The binder covers a mixed surface on its target, a DUF1857-domain-containing protein from Agaricales. Strands and adjoining loops supply a largely nonpolar patch with acidic residues at its margin, and a helix alongside presents both charged and uncharged side chains.

The target sequence is: MSKLSFASSRLVNPPGIEPVITEAQLWAGLQRKVRFPTEFVPAITSCEVISDTGTKVRPSFPSRTTHTLTTHRGQVVRSVSILGGAAAREEVELHEYTIAYFDMPETGNRITNLVSYDEEDRLLLTFSFAGGIPGYDTAASGAARPSAKELNTRIGPAVEHTIQTIRKMLVDGKLA

The starting design, a 70-residue minibinder, is: RRRRLRRLLEEAEREFREAEREYEEFLREYESSGDDDDDLEELREELLEKFYILFQYMYYLYYELQRDDR

Here is the predicted structure of the unmutated complex.
Amino acid sequence: MSKLSFASSRLVNPPGIEPVITEAQLWAGLQRKVRFPTEFVPAITSCEVISDTGTKVRPSFPSRTTHTLTTHRGQVVRSVSILGGAAAREEVELHEYTIAYFDMPETGNRITNLVSYDEEDRLLLTFSFAGGIPGYDTAASGAARPSAKELNTRIGPAVEHTIQTIRKMLVDGKLA
Amino acid sequence: RRRRLRRLLEEAEREFREAEREYEEFLREYESSGDDDDDLEELREELLEKFYILFQYMYYLYYELQRDDR
Repeated sequence: MSKLSFASSRLVNPPGIEPVITEAQLWAGLQRKVRFPTEFVPAITSCEVISDTGTKVRPSFPSRTTHTLTTHRGQVVRSVSILGGAAAREEVELHEYTIAYFDMPETGNRITNLVSYDEEDRLLLTFSFAGGIPGYDTAASGAARPSAKELNTRIGPAVEHTIQTIRKMLVDGKLA
Repeated sequence: RRRRLRRLLEEAEREFREAEREYEEFLREYESSGDDDDDLEELREELLEKFYILFQYMYYLYYELQRDDR
């Protein structure tokens, strides 16, 4: 069985949107999602953080050049339940301001949350899924890969919803 | 157990495809609107949340089925 992968990106701050989310605020929101995913995903009924190395990300990093001189890594292991289902173990590796890897060690699946910029210096959020995408079980060998548009329609809303949730948290003063 | 998980995933996939059709219909209506309509933006947010919930549900069902194959 072929296991699909795909990544979808969205502008964090489309033209005219308010409030504008900074890189630091986006990263803070993503770190909050790592530890408190029930605030982002209503279908998640529980999350238990099993271990957390405590990678405290200081909002006061003065510039992007400082990031190249300091490599801050964090590790979070969590147990997540959906709608009362069996708990799924996730191992999260954090690379400050840029990457969160979510590994499901029992199957080898990996989700990546990636913070990046486009050529015009616009802030982007990208989610990638490796190890299979739901709804695309091939019934026979050699089934055609779905179009990028189809996969983007399936995956992109997760990126947009996450951004929207972080923006609401800024308005509510929860990411201060 | 495995058979029930497959039925749940199939049901979730059907709901997701229906939501995709609803979203496509909404986009045609939204693009034809010339106004910043609070009701349309609220509906967009609701549909976006529906997609995310269904996708996450499908993803964890899919993960559970993969785990059982181990």

The binder's second helix lays a series of aromatic side chains against this surface, while its first helix meets target Arg154. All structures and binding outcomes described here come from calculation, not from experiment. Each step makes one or more substitutions in the incumbent, the best design so far, and is judged against it. Substitutions always refer to the binder.

## Step 1: Tyr63Arg and Arg67Thr

Tyr63Arg and Arg67Thr, near the end of helix 2, are together predicted to be neutral. Tyr63 lies against target Ala88, Met104 and Thr107; the arginine retains the Met104 contact and forms a salt bridge with target Glu90. Meanwhile, the short Thr67 gives up the salt bridge to target Glu106 and the hydrogen bond to the backbone of target Ala87. One ion pair replaces another, so the gains and losses may cancel. The starting design remains the incumbent.

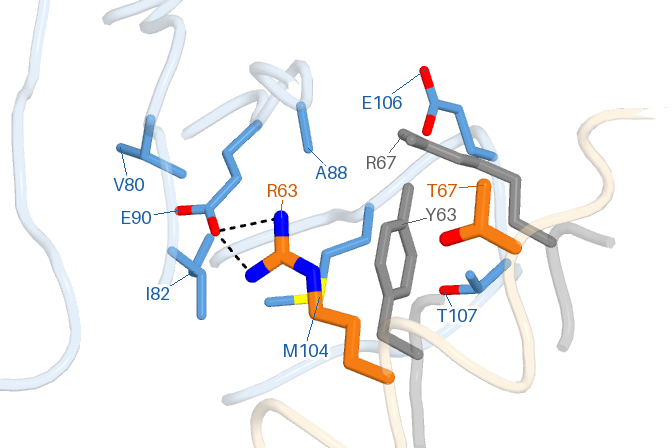
Tyr63Arg and Arg67Thr, with old side chains in gray, new ones in orange, and target residues including Glu90, Met104 and Glu106 in blue. Each close-up shows one of several predicted models, with close polar atoms joined by dashes; some don't hold up in repeat predictions, and the text doesn't count them.

## Step 2: Arg70Gln

The calculation is indifferent to Arg70Gln, at the binder's C terminus. The arginine only grazes target Glu106, and the glutamine finds no lasting partner. A charge on a loose chain end probably contributes little, even near an opposite charge. The substitution is not kept.

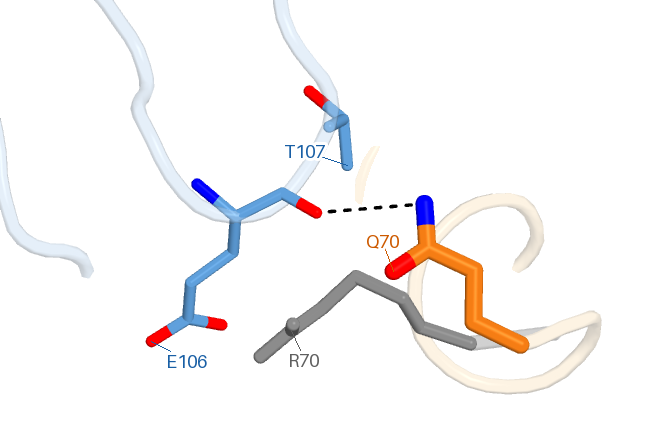
Arg70Gln beside target Glu106 and Thr107.

## Step 3: Gln66Thr and Arg67His

Combining Gln66Thr with Arg67His at the end of helix 2 is predicted to impair binding. In the incumbent, Gln66 touches target Thr107 and hydrogen-bonds to target Asn109, while Arg67 reaches target Ala87 and Glu106. The variant cannot be placed reliably, so its contacts are unknown. Both replacements are shorter, and histidine is mostly uncharged at neutral pH, which could weaken these polar links. Neither can be blamed individually, and both are dropped.

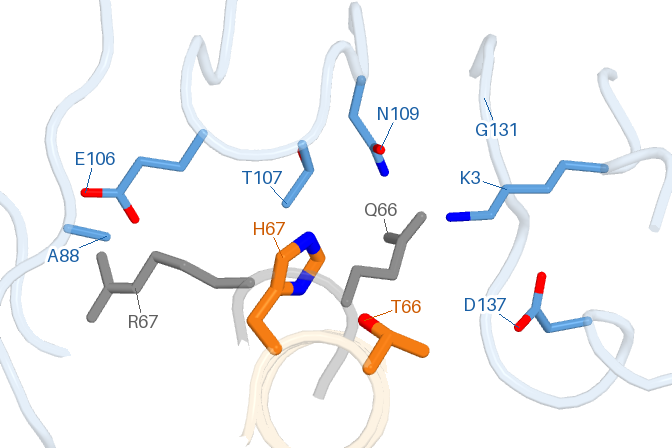
Gln66Thr and Arg67His with target residues including Glu106, Thr107 and Asn109.

## Step 4: Tyr59His

Tyr59His, in helix 2, is disfavored by the calculation. The tyrosine sits among target Met104, Ile111, Phe129 and Pro134, a nonpolar cluster suited to a large aromatic ring. Histidine is smaller and more polar and presumably fills this space less well, although the model yields no dependable complex to inspect. Tyr59 stays.

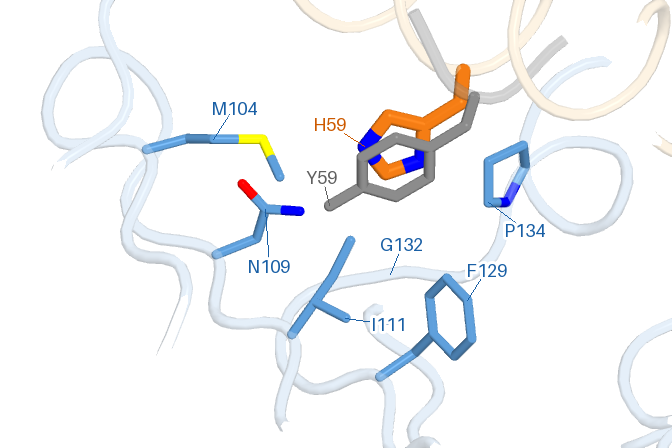
Tyr59His among target Met104, Ile111, Phe129 and Pro134.

## Step 5: Arg44Lys

Predicted binding is essentially unchanged by Arg44Lys, early in helix 2. The arginine makes only glancing contact with target Glu160 and Gln164, whereas the lysine forms a salt bridge with Glu160. Ion pairs at the edge of an interface compete with water, which may explain why this one brings no clear advantage. The incumbent keeps Arg44.

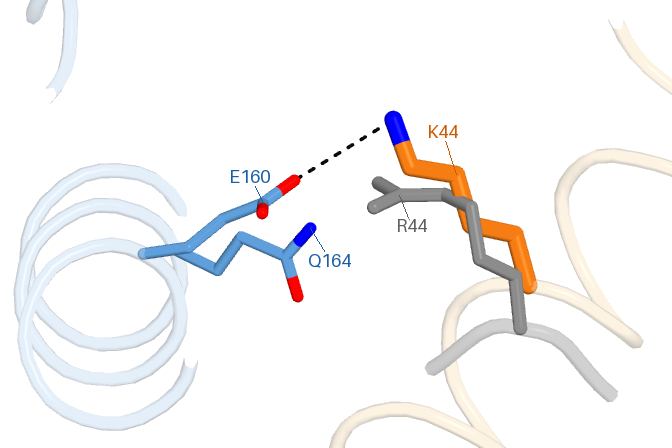
Arg44Lys near target Glu160 and Gln164.

## Step 6: Glu20Asp and Phe51Ser

With Glu20Asp in helix 1 and Phe51Ser in helix 2, the design is less likely to bind, by the model. Glu20 pairs with target Arg154, and Phe51 rests on target Pro157. Aspartate preserves the charge but shortens its reach, and serine removes a broad nonpolar face. Either could matter, and the variant's position on the target is too uncertain to say more. The pair is discarded.

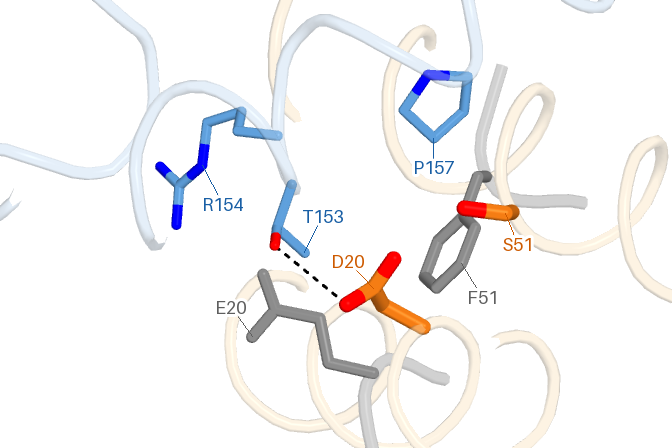
Glu20Asp and Phe51Ser with target Thr153, Arg154 and Pro157.

## Step 7: Glu49Ile and Phe55Tyr

The helix 2 substitutions Glu49Ile and Phe55Tyr are jointly predicted to be deleterious. Glu49 lies against target His161, and Phe55 nestles among target Phe129, Pro134, Arg154 and Ile155. No trustworthy arrangement emerges for the variant. The added hydroxyl may be hard to accommodate in that pocket, or isoleucine may be a poor neighbor for the histidine; this step cannot separate the two. Neither is retained.

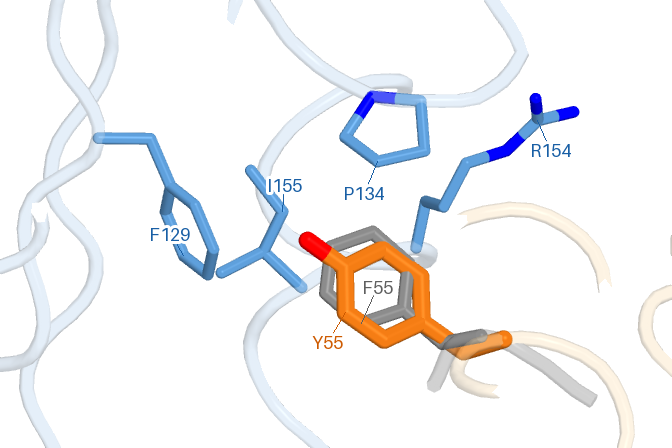
Phe55Tyr amid target Phe129, Pro134, Arg154 and Ile155.

## Step 8: Glu45Phe

Glu45Phe, in helix 2, is predicted to improve binding. The glutamate scarcely reaches target Gln164, but the phenyl ring spreads across His161, Gln164 and Lys168 of the target helix. Although polar, these residues offer a ring and methylene groups for packing, and covering them plausibly accounts for the gain.

Elsewhere, binder Glu49 gains a contact with target Pro42 and a hydrogen bond to target His161, and binder Tyr59 gains a hydrogen bond to target Asn109. This variant becomes the incumbent.

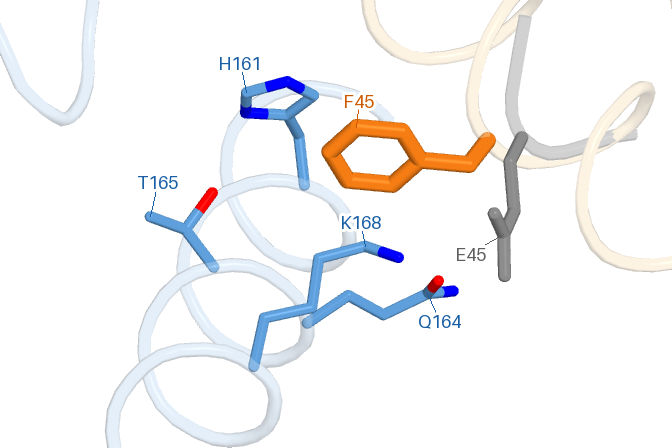
Glu45Phe alongside target His161, Gln164, Thr165 and Lys168.

## Step 9: Phe16Tyr

The calculation disfavors Phe16Tyr, in helix 1. Both rings lie against target Arg154, and the tyrosine adds a hydrogen bond to that residue's backbone. However, the hydrogen bonds gained by binder Glu49 and Tyr59 in step 8 disappear, and binder Phe55 loses touch with target Ile155. Satisfying the new hydroxyl may shift the binder at the expense of the wider interface. Phe16 is retained.

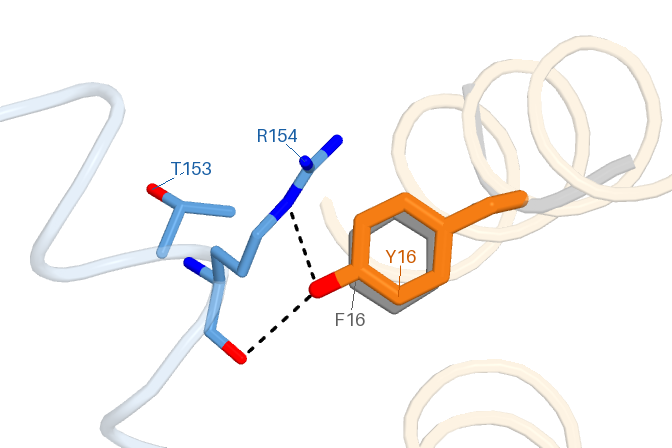
Phe16Tyr next to target Thr153 and Arg154.

## Step 10: Phe55Lys

Phe55Lys, in the middle of helix 2, is predicted to be strongly deleterious. It removes the ring that sits between target Phe129, Pro134, Arg154 and Ile155, and the model no longer settles on a credible binding mode. A lysine here would bring positive charge into a mostly nonpolar pocket bordered by an arginine. Lost packing, the cost of shedding water and charge repulsion are all likely contributors. The incumbent stands.

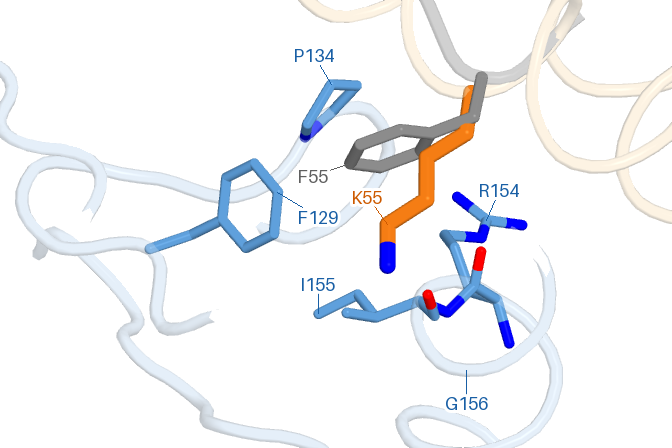
Phe55Lys, superimposed on the earlier design's pose, with target Phe129, Pro134, Arg154 and Ile155.

## Step 11: Tyr52Ser and Arg67Lys

Made together in helix 2, Tyr52Ser and Arg67Lys are favored by the calculation. Tyr52 hydrogen-bonds to target Lys33 and contacts target Val41, Ala158 and His161; serine keeps only His161. Lys67 preserves the arginine's links to target Ala87 and Glu106 and also touches target Thr107.

The surrounding interface rearranges. Binder Tyr57 and Tyr60 reach target Ala43 and Ile44, respectively, and binder Arg4 hydrogen-bonds to the backbone of target Gly84, while binder Phe45 and Leu48 lose some contact with the target helix. Removing a bulky ring may let helix 2 settle toward the target loop carrying Ala43, but the credit belongs to the pair. Both substitutions are carried forward.

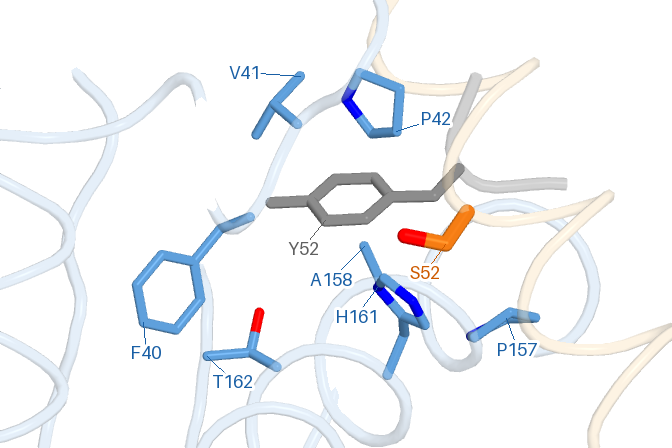
Tyr52Ser with target residues including Val41, Ala158 and His161.

## Step 12: Glu13Tyr

Glu13Tyr, in helix 1, makes the design far less likely to bind, by the model. The glutamate's salt bridge with target Arg154 gives way to a ring contact with target Gly135. Binder Glu20 takes up a bridge to Arg154 and some packing is gained, but binder Arg4 and Tyr59 lose their hydrogen bonds. The result suggests that an acid at position 13 has a role that these new contacts cannot fill. Glu13 stays.

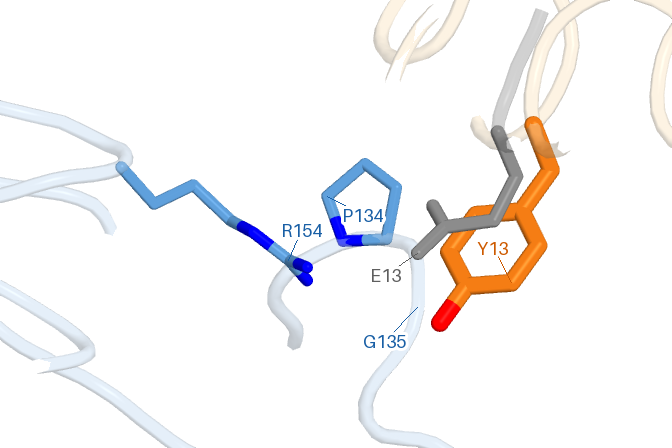
Glu13Tyr near target Pro134, Gly135 and Arg154.

## Step 13: Glu49Arg and Glu64Lys

Two charge reversals in helix 2, Glu49Arg and Glu64Lys, are predicted to impair binding severely. Arg49 maintains the contact with target His161 and adds target Pro42, while Lys64 only brushes target Ala86, on which the glutamate rests. Binder Arg4, Tyr57 and Tyr60 also lose contacts. These modest changes do not readily explain so large an effect. The marked shift toward positive charge may contribute, but neither substitution is tested alone. Both are rejected.

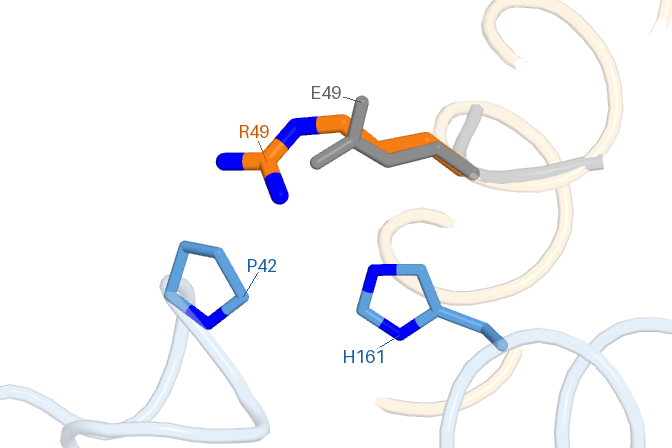
Glu49Arg beside target Pro42 and His161.

## Step 14: Tyr63Leu

Tyr63Leu, late in helix 2, is predicted to be neutral. Leucine holds on to target Met104 and Thr107 and adds target Asn109, but forgoes the contact with target Ala88 and the hydrogen bond to target Glu106. Nearby, binder Tyr62 gains a contact while Tyr59 and Tyr60 lose some. Together with step 1, this suggests that position 63 needs no aromatic ring to make useful contact with Met104. The incumbent is unchanged.

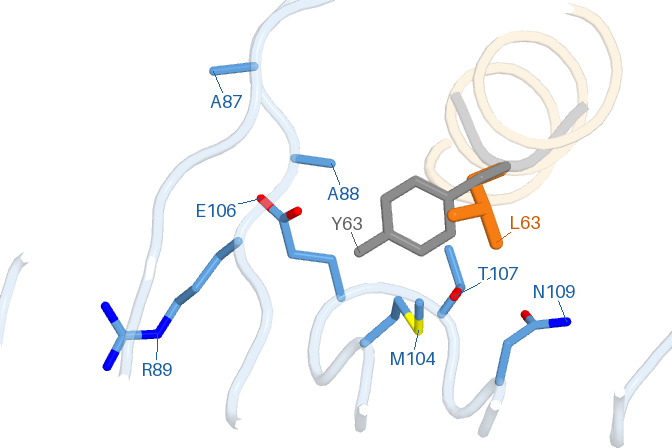
Tyr63Leu with target residues including Ala88, Met104, Thr107 and Asn109.

## Step 15: Ile53Ser

Ile53Ser, midway along helix 2, is predicted to be beneficial. Isoleucine simply touches target Pro42. Serine maintains that contact and hydrogen-bonds to the backbone of target Ala43, a good chemical match because loops often leave backbone groups available.

Binder Phe45 and Leu48 also recover the contacts lost in step 11, although binder Arg4 and Lys67 lose their hydrogen bonds to the target backbone. The new bond and a closer fit against the target helix seem to outweigh those losses. Ser53 joins the incumbent.

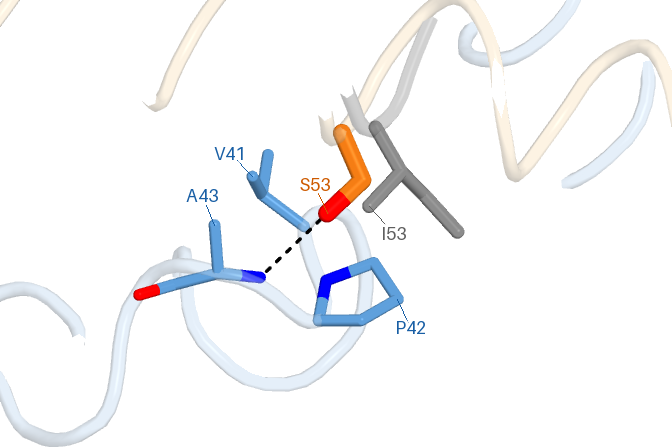
Ile53Ser next to target Val41, Pro42 and Ala43.

## Step 16: Glu41Gln

The calculation neither favors nor disfavors Glu41Gln, near the start of helix 2. Neither side chain engages the target consistently, so removing this charge probably leaves the interface undisturbed. The incumbent is not replaced.

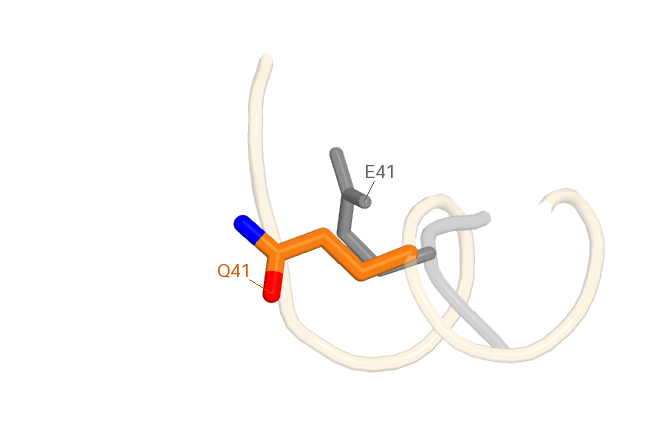
Glu41Gln, with no target residue close enough to be drawn.

## Step 17: Leu9Val

Leu9Val, in helix 1, is predicted to impair binding. Leucine just reaches target Pro134, and valine falls short. Binder Tyr62 loses contact with target Ile133, and binder Gln66 trades a hydrogen bond to the backbone of target Gly131 for one to target Lys3. The direct loss seems too small to explain the outcome. Valine is branched close to the backbone and forms helices less readily, so it may disturb the binder's own structure. Leu9 is kept.

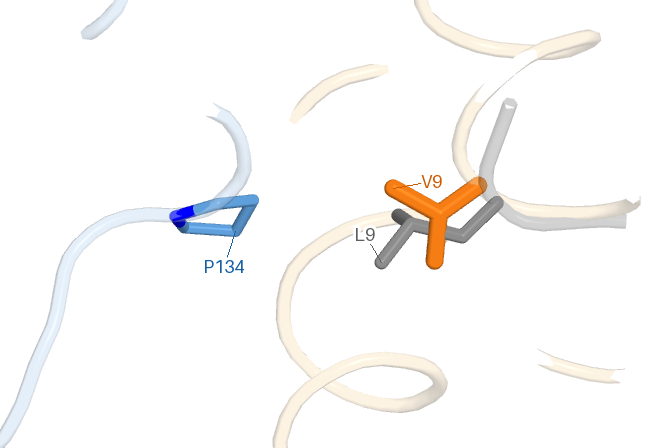
Leu9Val near target Pro134.

## Step 18: Glu41Gln and Phe51Leu

Pairing Glu41Gln with Phe51Leu, both in helix 2, makes the design more likely to bind, by the model. Gln41 again has no regular target partner, and Leu51 rests on target Pro157 as the phenylalanine does. Because Glu41Gln alone is neutral in the same incumbent, Phe51Leu is the probable source of the gain.

With the local partner unchanged, the smaller side chain may act by easing the fit elsewhere. Binder Tyr62 leaves target Ile133 to touch and hydrogen-bond with target Asp137, and binder Lys67 regains its bond to the backbone of target Ala87. Both substitutions are adopted.

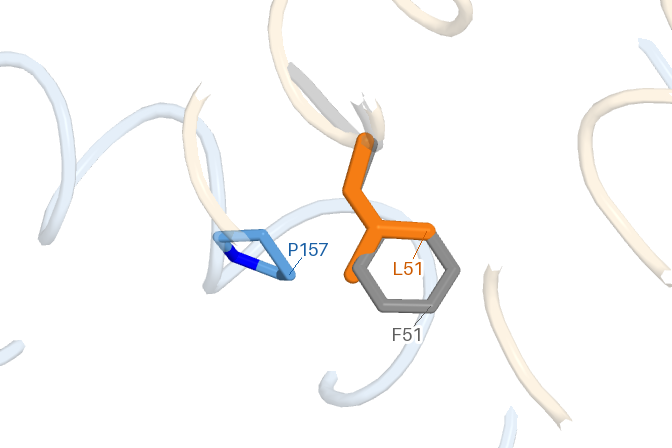
Phe51Leu beside target Pro157.

## The resulting design

The best design overall carries Glu41Gln, Glu45Phe, Phe51Leu, Tyr52Ser, Ile53Ser and Arg67Lys. The calculation strongly favors it over the starting design, and its interface is predicted with confidence.

Its sequence is: RRRRLRRLLEEAEREFREAEREYEEFLREYESSGDDDDDLQELRFELLEKLSSLFQYMYYLYYELQKDDR

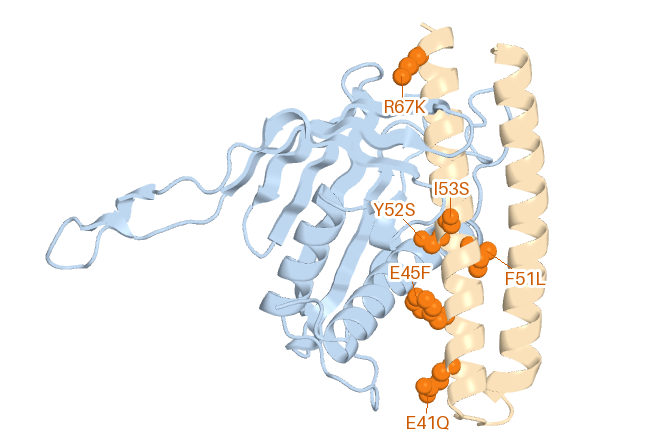
The whole final complex, with the target in pale blue, the binder in pale orange and side chains that differ from the start as orange spheres.

Against this target, the predictions favor a helix anchored by aromatic rings: binder Phe55 in the pocket by target Phe129 and Ile155, Tyr59 by target Met104 and Ile111, and Phe45 across the target helix. Binder Tyr60 also packs broadly in the model, though it is never varied. Between the anchors, smaller side chains are preferred: leucine at 51 on target Pro157, serine at 53 to bond with the target backbone, and serine at 52, which is tested only alongside Lys67.

Around this core, the predictions favor an acid at binder position 13 for target Arg154, phenylalanine at 16 and leucine at 9. A long basic side chain at 67 complements target Glu106, while binder positions 41, 44, 63 and 70 tolerate the changes tried. The calculations argue against lysine at 55 or histidine at 59, reversing the charges at 49 and 64 together, shortening 66 and 67 together, and accepting a new hydrogen bond without checking what the rest of the interface loses.